Interviewer: The target is an acyl carrier protein from Streptomycetaceae, with this sequence: MTDTDHEALIRLVCQVVRLMAPQQPRAVRPADRLVGDLGFHSLALVEMSFTLEGLFSLDEMAMEDARRIVRVQDIADLVREAIEEGAGQMPSDDDLSDLAERYGTVWEPVS

The starting nanobody, numbered sequentially along its chain, is: QVQLQESGGGLVQAGGSLRLSCAAAGRTSDIVAVGWFRQAPGKEREFVGTMVWPGDITYYADSVKGRFIISRDNAKNTVYLQMNSLKPEDTAVYYCAALTKPPGTFLPEPYWGQGTQVTVSS

A model of the two together, with the target as the first chain:
């Protein structure tokens, strides 16, 4: 990947995480901790893991390293490595549109 | 499509135990995780714990670790929450949620139960 492609990937991952974060933050930075800063509980992490797997077409081997993910940057690094190894690919515009529509429906009720 | 129904709630004395059930019906083979949440009056809903398969790997909120145990019975399509050493602070409506991943889709689908009341008296 070029440096421009890596930066675009990081921005995409931040947007995906923002959509899925339980606290609905206004912005997500690569350095944010998923649990400590963004409020992800374990079921939300599981949901995000399946979504990332589907969105980036990640194979089973690529997802085995997901346990080391603490920060948003770690997601971007995992996805980048998978794409570079041929174990993943960038999502289509249609996939990104589907994701945004789906996470307009909250995982749990806001109450 | 998955339907969830919690049961087993009730009134229990502090220090007691209670087991909740989350019975699943419909396309239960699509379920990849089940979580438990609770909501006390006037408070936001909070995460209690989850089980993920394959492997039946469990995760718990710190407030319930060591006291609550998630298990399942595959033959009955039922996930349980065993609640031990109950405290008045555990009083809430308890909800189960299932996360599904249907074949031919890339996005998981969540489903929620209706909730069951647990009341812990001092």

Designer: All the structures and binding effects here are computed, and it would take experiments to confirm them.

Interviewer: The first variant is Ala33→Thr, in the binder's CDR1, where the alanine just grazes the target's Leu43 and Val46. What happens?

Designer: Predicted affinity falls sharply, and the model cannot place the binder with any confidence. There may be too little room here for a branched side chain, though without a reliable structure that is a guess.

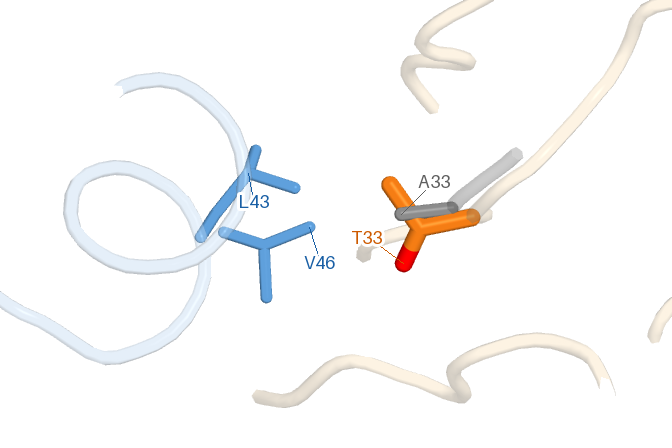
Ala33→Thr beside the target's Leu43 and Val46, with the old side chain gray, the new one orange and target residues blue. In every panel, a dashed line is a polar contact in that particular model; the text goes by what most predictions agree on, which may be fewer bonds.

Interviewer: What about Val52→Ile in CDR2? The valine rests against the target's Val46.

Designer: That is predicted to be harmless, with no real gain. Isoleucine meets the same Val46, so its extra carbon seems to find nothing new to cover. The starting design remains the baseline.

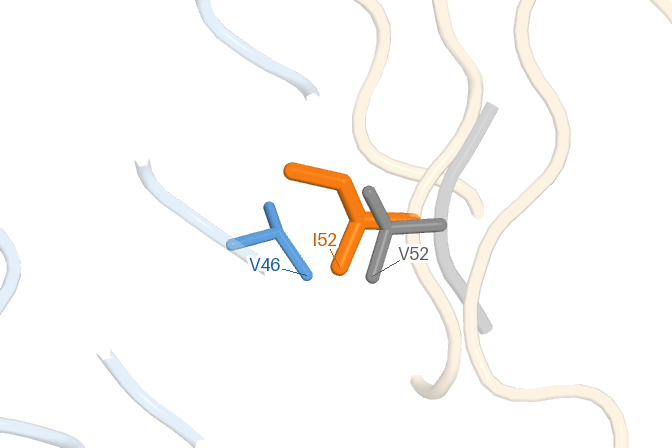
Val52→Ile with the target's Val46.

Interviewer: Next is Pro108→Tyr in CDR3. What does the proline do?

Designer: It lies against the target's Phe50 and Thr51, and its backbone hydrogen-bonds to the target's Arg102. With tyrosine, the design ranks about the same. All those contacts survive. Nearby, the binder's Val52 and Leu99 reach Phe50 and its Phe106 reaches Thr51, while its Lys101 loses Phe50. The position apparently accepts a large ring without profiting from it, and the baseline stays.

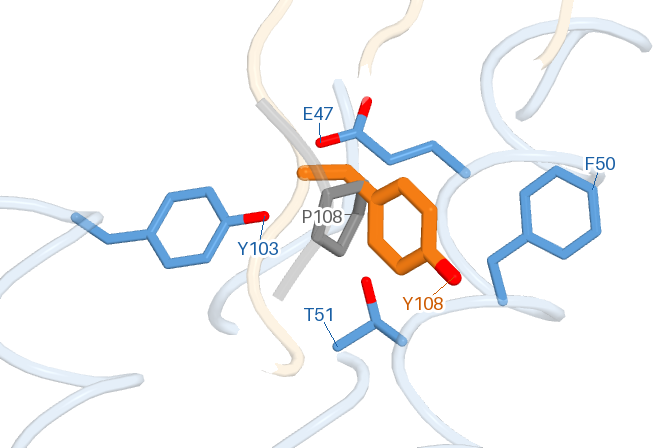
Pro108→Tyr with the target's Glu47, Phe50, Thr51 and Tyr103.

Interviewer: Now two CDR3 mutations together, Leu99→Tyr and Phe106→Trp. The leucine contacts the target's Val46 and Glu47, and the phenylalanine its Gly54, Leu55 and Asp95.

Designer: This variant is expected to be a much weaker binder, and no dependable binding arrangement emerges. Both side chains grow at places already in contact, so crowding is plausible, but the pair doesn't tell us which is responsible.

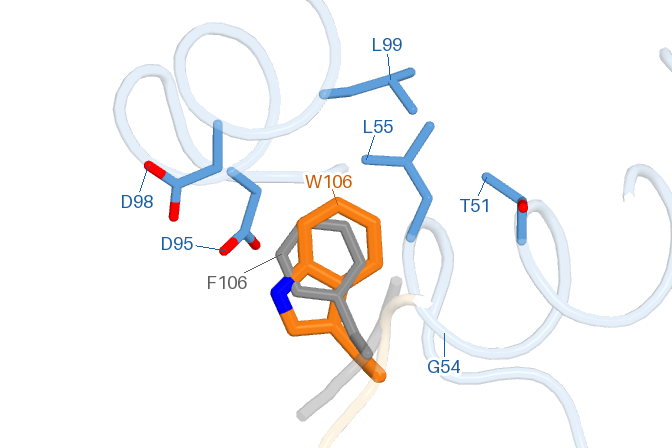
Phe106→Trp with the target's Thr51, Gly54, Leu55, Asp95, Asp98 and Leu99.

Interviewer: And Leu99→Trp alone, replacing that binder leucine next to the target's Val46 and Glu47?

Designer: It ranks far lower, again with no trustworthy placement of the binder. One mutation here is enough for that. Tryptophan's broad, rigid rings probably cannot fit where leucine sits against the helix.

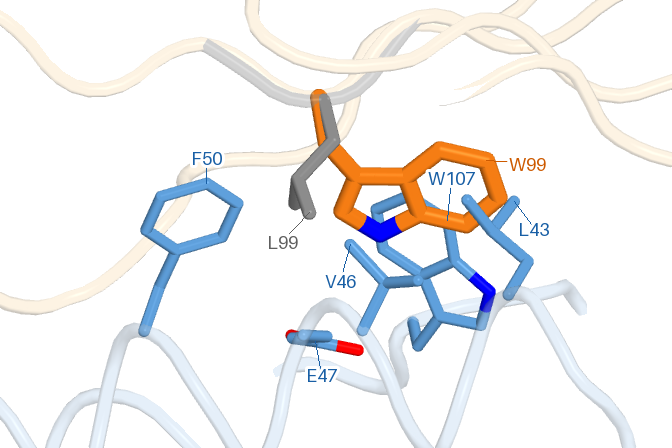
Leu99→Trp, laid onto the earlier design's pose, with the target's Leu43, Val46, Glu47, Phe50 and Trp107.

Interviewer: Back in CDR2, we have Pro54→Glu. The proline makes no consistent contact with the target.

Designer: Predicted affinity rises, and this becomes the baseline. The glutamate has no lasting partner either. The differences lie elsewhere: the binder's Thr50 goes from simply touching the target's Ser42 to hydrogen-bonding with it and with the backbone of Leu43, while the binder's Val52 eases away from Val46. Removing a rigid proline may let the loop settle differently, but that explanation is indirect.

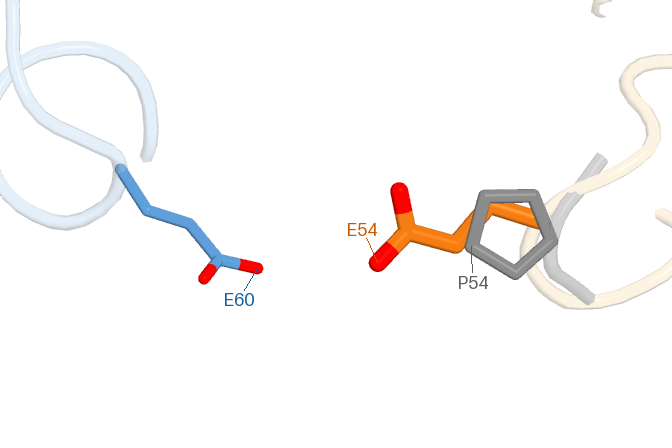
Pro54→Glu with the target's Glu60.

Interviewer: Then comes Pro108→Lys. In this baseline the proline touches the target's Glu47, Phe50 and Thr51, and has its backbone bond to Arg102.

Designer: The modelled interaction gets much weaker. Lysine only brushes Arg102 and forms no salt bridge with Glu47. The binder's Leu107 takes over Glu47, Phe50 and the backbone bond, giving up its own packing against the target's Leu99 and Arg102, and the binder's Glu109 loses its salt bridge to Arg102. It looks as though the loop slips to keep a charge out of a partly nonpolar site next to an arginine.

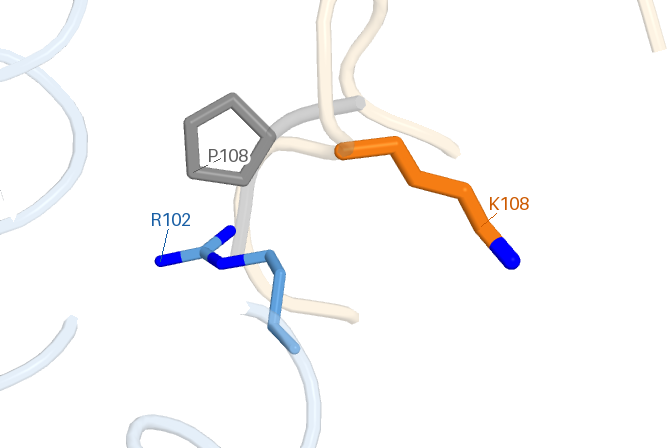
Pro108→Lys, with the old binder laid onto the new pose, beside the target's Arg102.

Interviewer: How about Gly35→Tyr in CDR1 together with Glu54→Arg? The glycine is at the edge of contact with the target's Leu43, and the glutamate has no steady partner.

Designer: Together they are predicted to be very harmful. Tyr35 meets the target's Leu43 and Val46, and Arg54 forms a salt bridge with its Glu53 and touches its Glu60. But the whole binder shifts. Its Leu99 gains Phe50, while its Phe37 and Phe47 lose the target's His41 and its Thr50 loses the bond to Ser42. The new contacts seem to come at the cost of the original fit, though I can't assign that to either mutation.

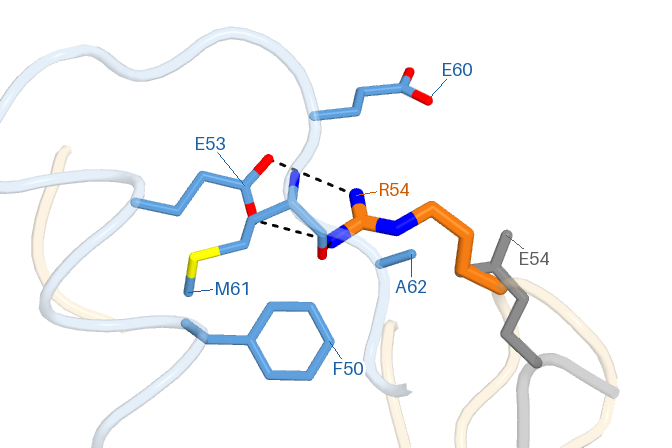
Glu54→Arg with the target's Phe50, Glu53, Glu60, Met61 and Ala62.

Interviewer: Another pair is Trp53→Phe in CDR2 and Pro110→Tyr in CDR3. What do the old residues touch?

Designer: The tryptophan has no persistent contact, and the proline only skims the target's Glu47. With both replaced, the design is expected to be a stronger binder, so both enter the baseline. Phe53 also makes no steady contact, but Tyr110 lies against the target's Leu43 and Glu47 and hydrogen-bonds to Glu47. The binder's Pro108 loses Phe50. Tyrosine seems well suited, with a ring for the leucine and a hydroxyl for the acid, but the two mutations aren't separated, so the credit stays with the pair.

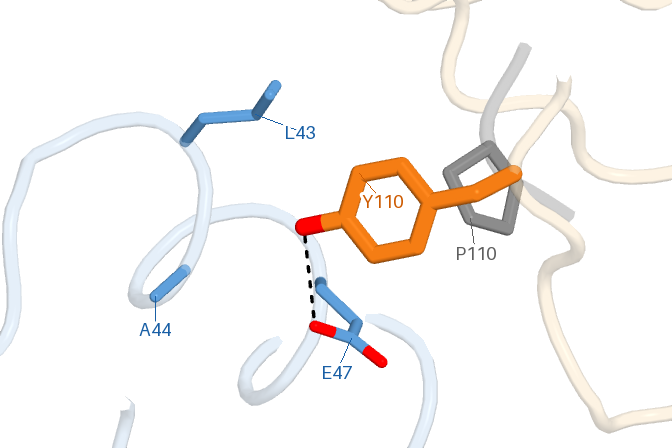
Pro110→Tyr with the target's Leu43, Ala44 and Glu47.

Interviewer: What does Leu99→Phe do? The binder's leucine now contacts the target's Leu43, Val46 and Glu47.

Designer: Predicted affinity falls a long way. The ring keeps Val46 and Glu47 but trades Leu43 for Phe50. Meanwhile the binder's Phe106 loses the target's Asp98, and its Pro108 loses Thr51. Taken with the tryptophan, this suggests that shape matters more than hydrophobicity here, with a flat ring disturbing the rest of CDR3.

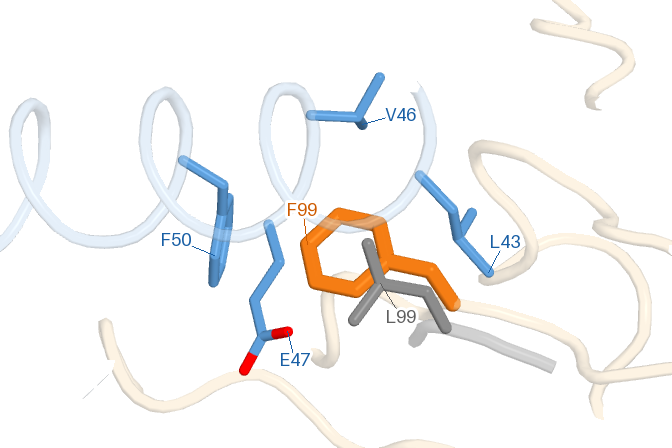
Leu99→Phe with the target's Leu43, Val46, Glu47 and Phe50.

Interviewer: Now Leu99→Tyr with Phe106→His. The leucine has those same partners, and the phenylalanine covers the target's Gly54, Leu55, Asp95 and Asp98.

Designer: The combination ranks far lower. Tyr99 keeps the leucine's partners and adds Phe50, but His106 has no stable hold on the target. Either could contribute: every ring tried at 99 has come with a large predicted loss, and the smaller, more polar histidine leaves its patch uncovered.

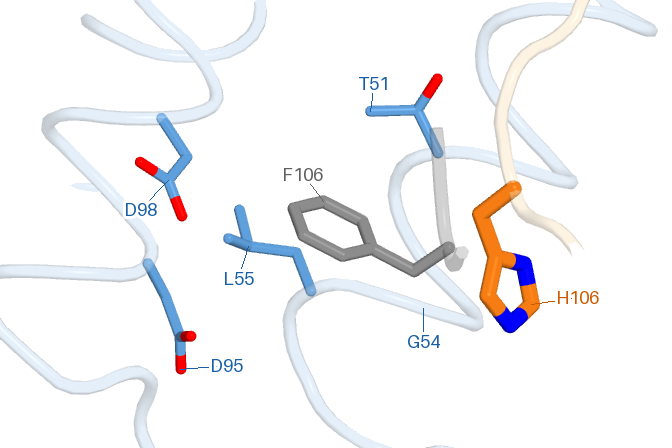
Phe106→His with the target's Thr51, Gly54, Leu55, Asp95 and Asp98.

Interviewer: And Pro108→Glu? At this point the proline touches the target's Glu47 and Thr51 and keeps its backbone bond to Arg102.

Designer: The modelled interaction gets weaker. Glutamate retains all that, reaches Phe50 and hydrogen-bonds to both the side chain and backbone of Thr51. However, its negative charge sits close to the target's Glu47. Repulsion, along with the cost of shedding water, probably outweighs the added bonds.

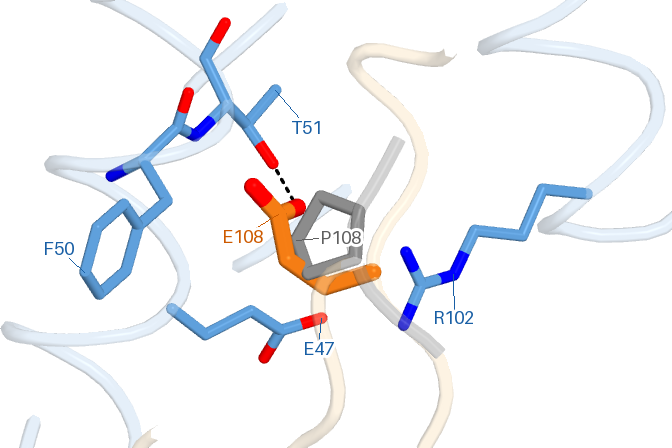
Pro108→Glu with the target's Glu47, Phe50, Thr51 and Arg102.

Interviewer: Next, Val52→Leu, where the binder's valine now makes only glancing contact with the target's Val46.

Designer: Predicted affinity is essentially unchanged, so the baseline keeps valine. Leucine restores fuller contact with Val46, but as with isoleucine, a little more hydrocarbon here seems to matter little.

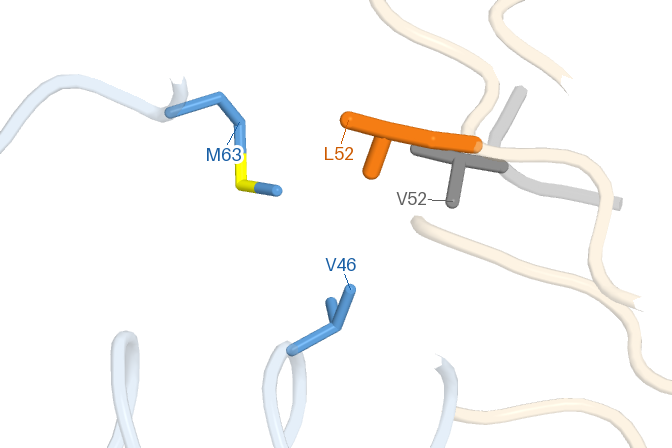
Val52→Leu with the target's Val46 and Met63.

Interviewer: What about Thr50→Tyr in CDR2? The threonine touches the target's Leu43 and hydrogen-bonds to its backbone and to Ser42.

Designer: That is predicted to be harmful. Tyrosine lies across Ser42, Leu43 and Val46 but makes neither hydrogen bond. The binder's Phe47, Val52 and Ile57 gain contacts with Ser42, Val46 and Met63 respectively, yet its Phe37 and Phe47 lose His41, and its Tyr59 loses Ser42. A small hydroxyl-bearing residue probably fits this end of the target's helix better than a bulky one.

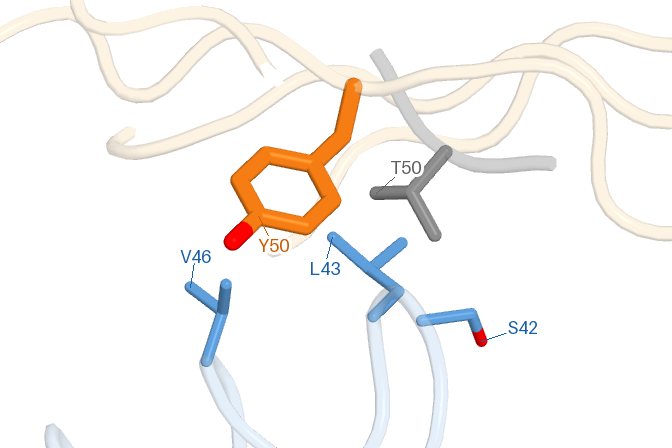
Thr50→Tyr with the target's Ser42, Leu43 and Val46.

Interviewer: Then Pro108→Leu, with the proline still against the target's Glu47 and Thr51 and backbone-bonded to Arg102?

Designer: Predicted affinity rises, and leucine joins the baseline. It keeps Glu47 and the backbone bond, and contacts Phe50 in place of Thr51. Reaching Phe50 can't be the whole explanation, since tyrosine and glutamate do so too. Leucine likely helps by covering that ring with a flexible, nonpolar side chain that puts no charge near Glu47 or Arg102.

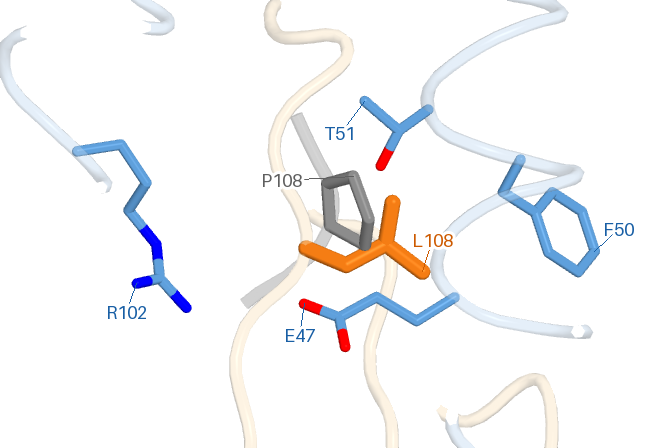
Pro108→Leu with the target's Glu47, Phe50, Thr51 and Arg102.

Interviewer: What does Phe106→His do by itself? The phenylalanine now spans the target's Thr51, Gly54, Leu55, Asp95 and Leu99.

Designer: The variant ranks lower and is not kept. Histidine touches only Gly54 and hydrogen-bonds to its backbone. That bond appears to be poor compensation for losing a broad packing surface that includes two leucines.

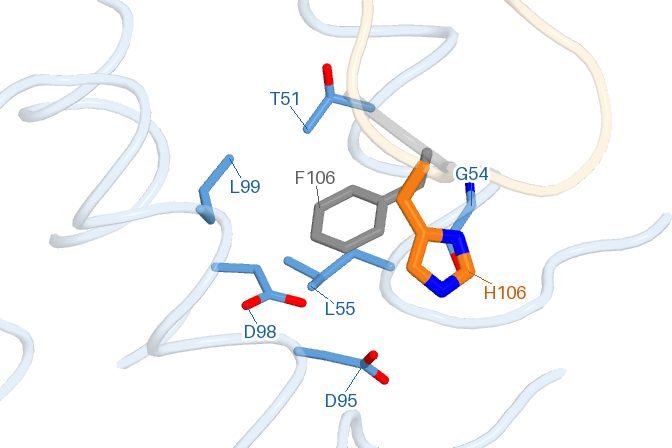
Phe106→His with the target's Thr51, Gly54, Leu55, Asp95, Asp98 and Leu99.

Interviewer: Which design comes out best overall?

Designer: The one carrying Trp53→Phe, Pro54→Glu, Pro108→Leu and Pro110→Tyr. It is expected to be a much stronger binder than the start, and its interface is modelled with confidence. Its sequence is: QVQLQESGGGLVQAGGSLRLSCAAAGRTSDIVAVGWFRQAPGKEREFVGTMVFEGDITYYADSVKGRFIISRDNAKNTVYLQMNSLKPEDTAVYYCAALTKPPGTFLLEYYWGQGTQVTVSS

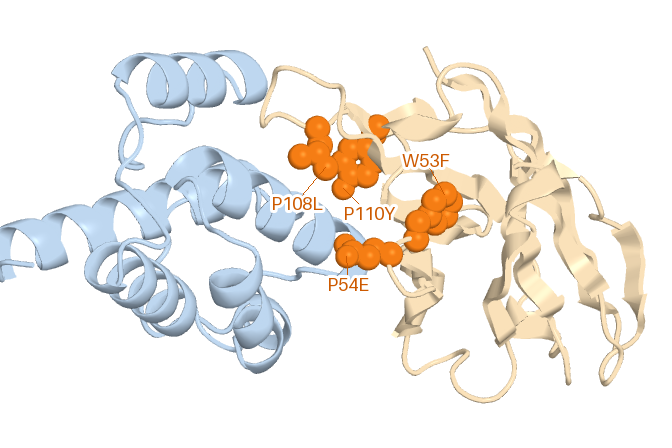
The whole final complex, with the target pale blue, the binder pale orange and the side chains that differ from the start as orange spheres.

Interviewer: So what does this target want from a binder?

Designer: The predictions favor close, mostly nonpolar coverage of its helical surface. In CDR3, that means leucine at 99 against the target's Leu43, Val46 and Glu47, phenylalanine at 106 over the patch around Gly54 and Leu55, and leucine at 108 against Phe50, with a backbone bond to Arg102. The binder's Leu107 also rests against Arg102, and its Val32 and Lys101 flank Phe50. Toward the other end, the framework's Phe37 and Phe47 meet the target's His41, and the binder's Tyr59 meets Ser42.

The favored polar contacts come from uncharged side chains: the binder's Thr50 bonding to Ser42 and the Leu43 backbone, and its Tyr110 bonding to Glu47, although that tyrosine is only seen alongside Phe53. Glutamate is preferred to proline at 54, apparently indirectly, and 52 accepts valine, isoleucine or leucine.

The predictions argue against aromatic rings at 99, either charge at 108, histidine at 106, tyrosine at 50, threonine at 33, and the pairing of Tyr35 with Arg54. On this surface, a new contact seems worth having only if it preserves the existing fit and avoids a charge clash.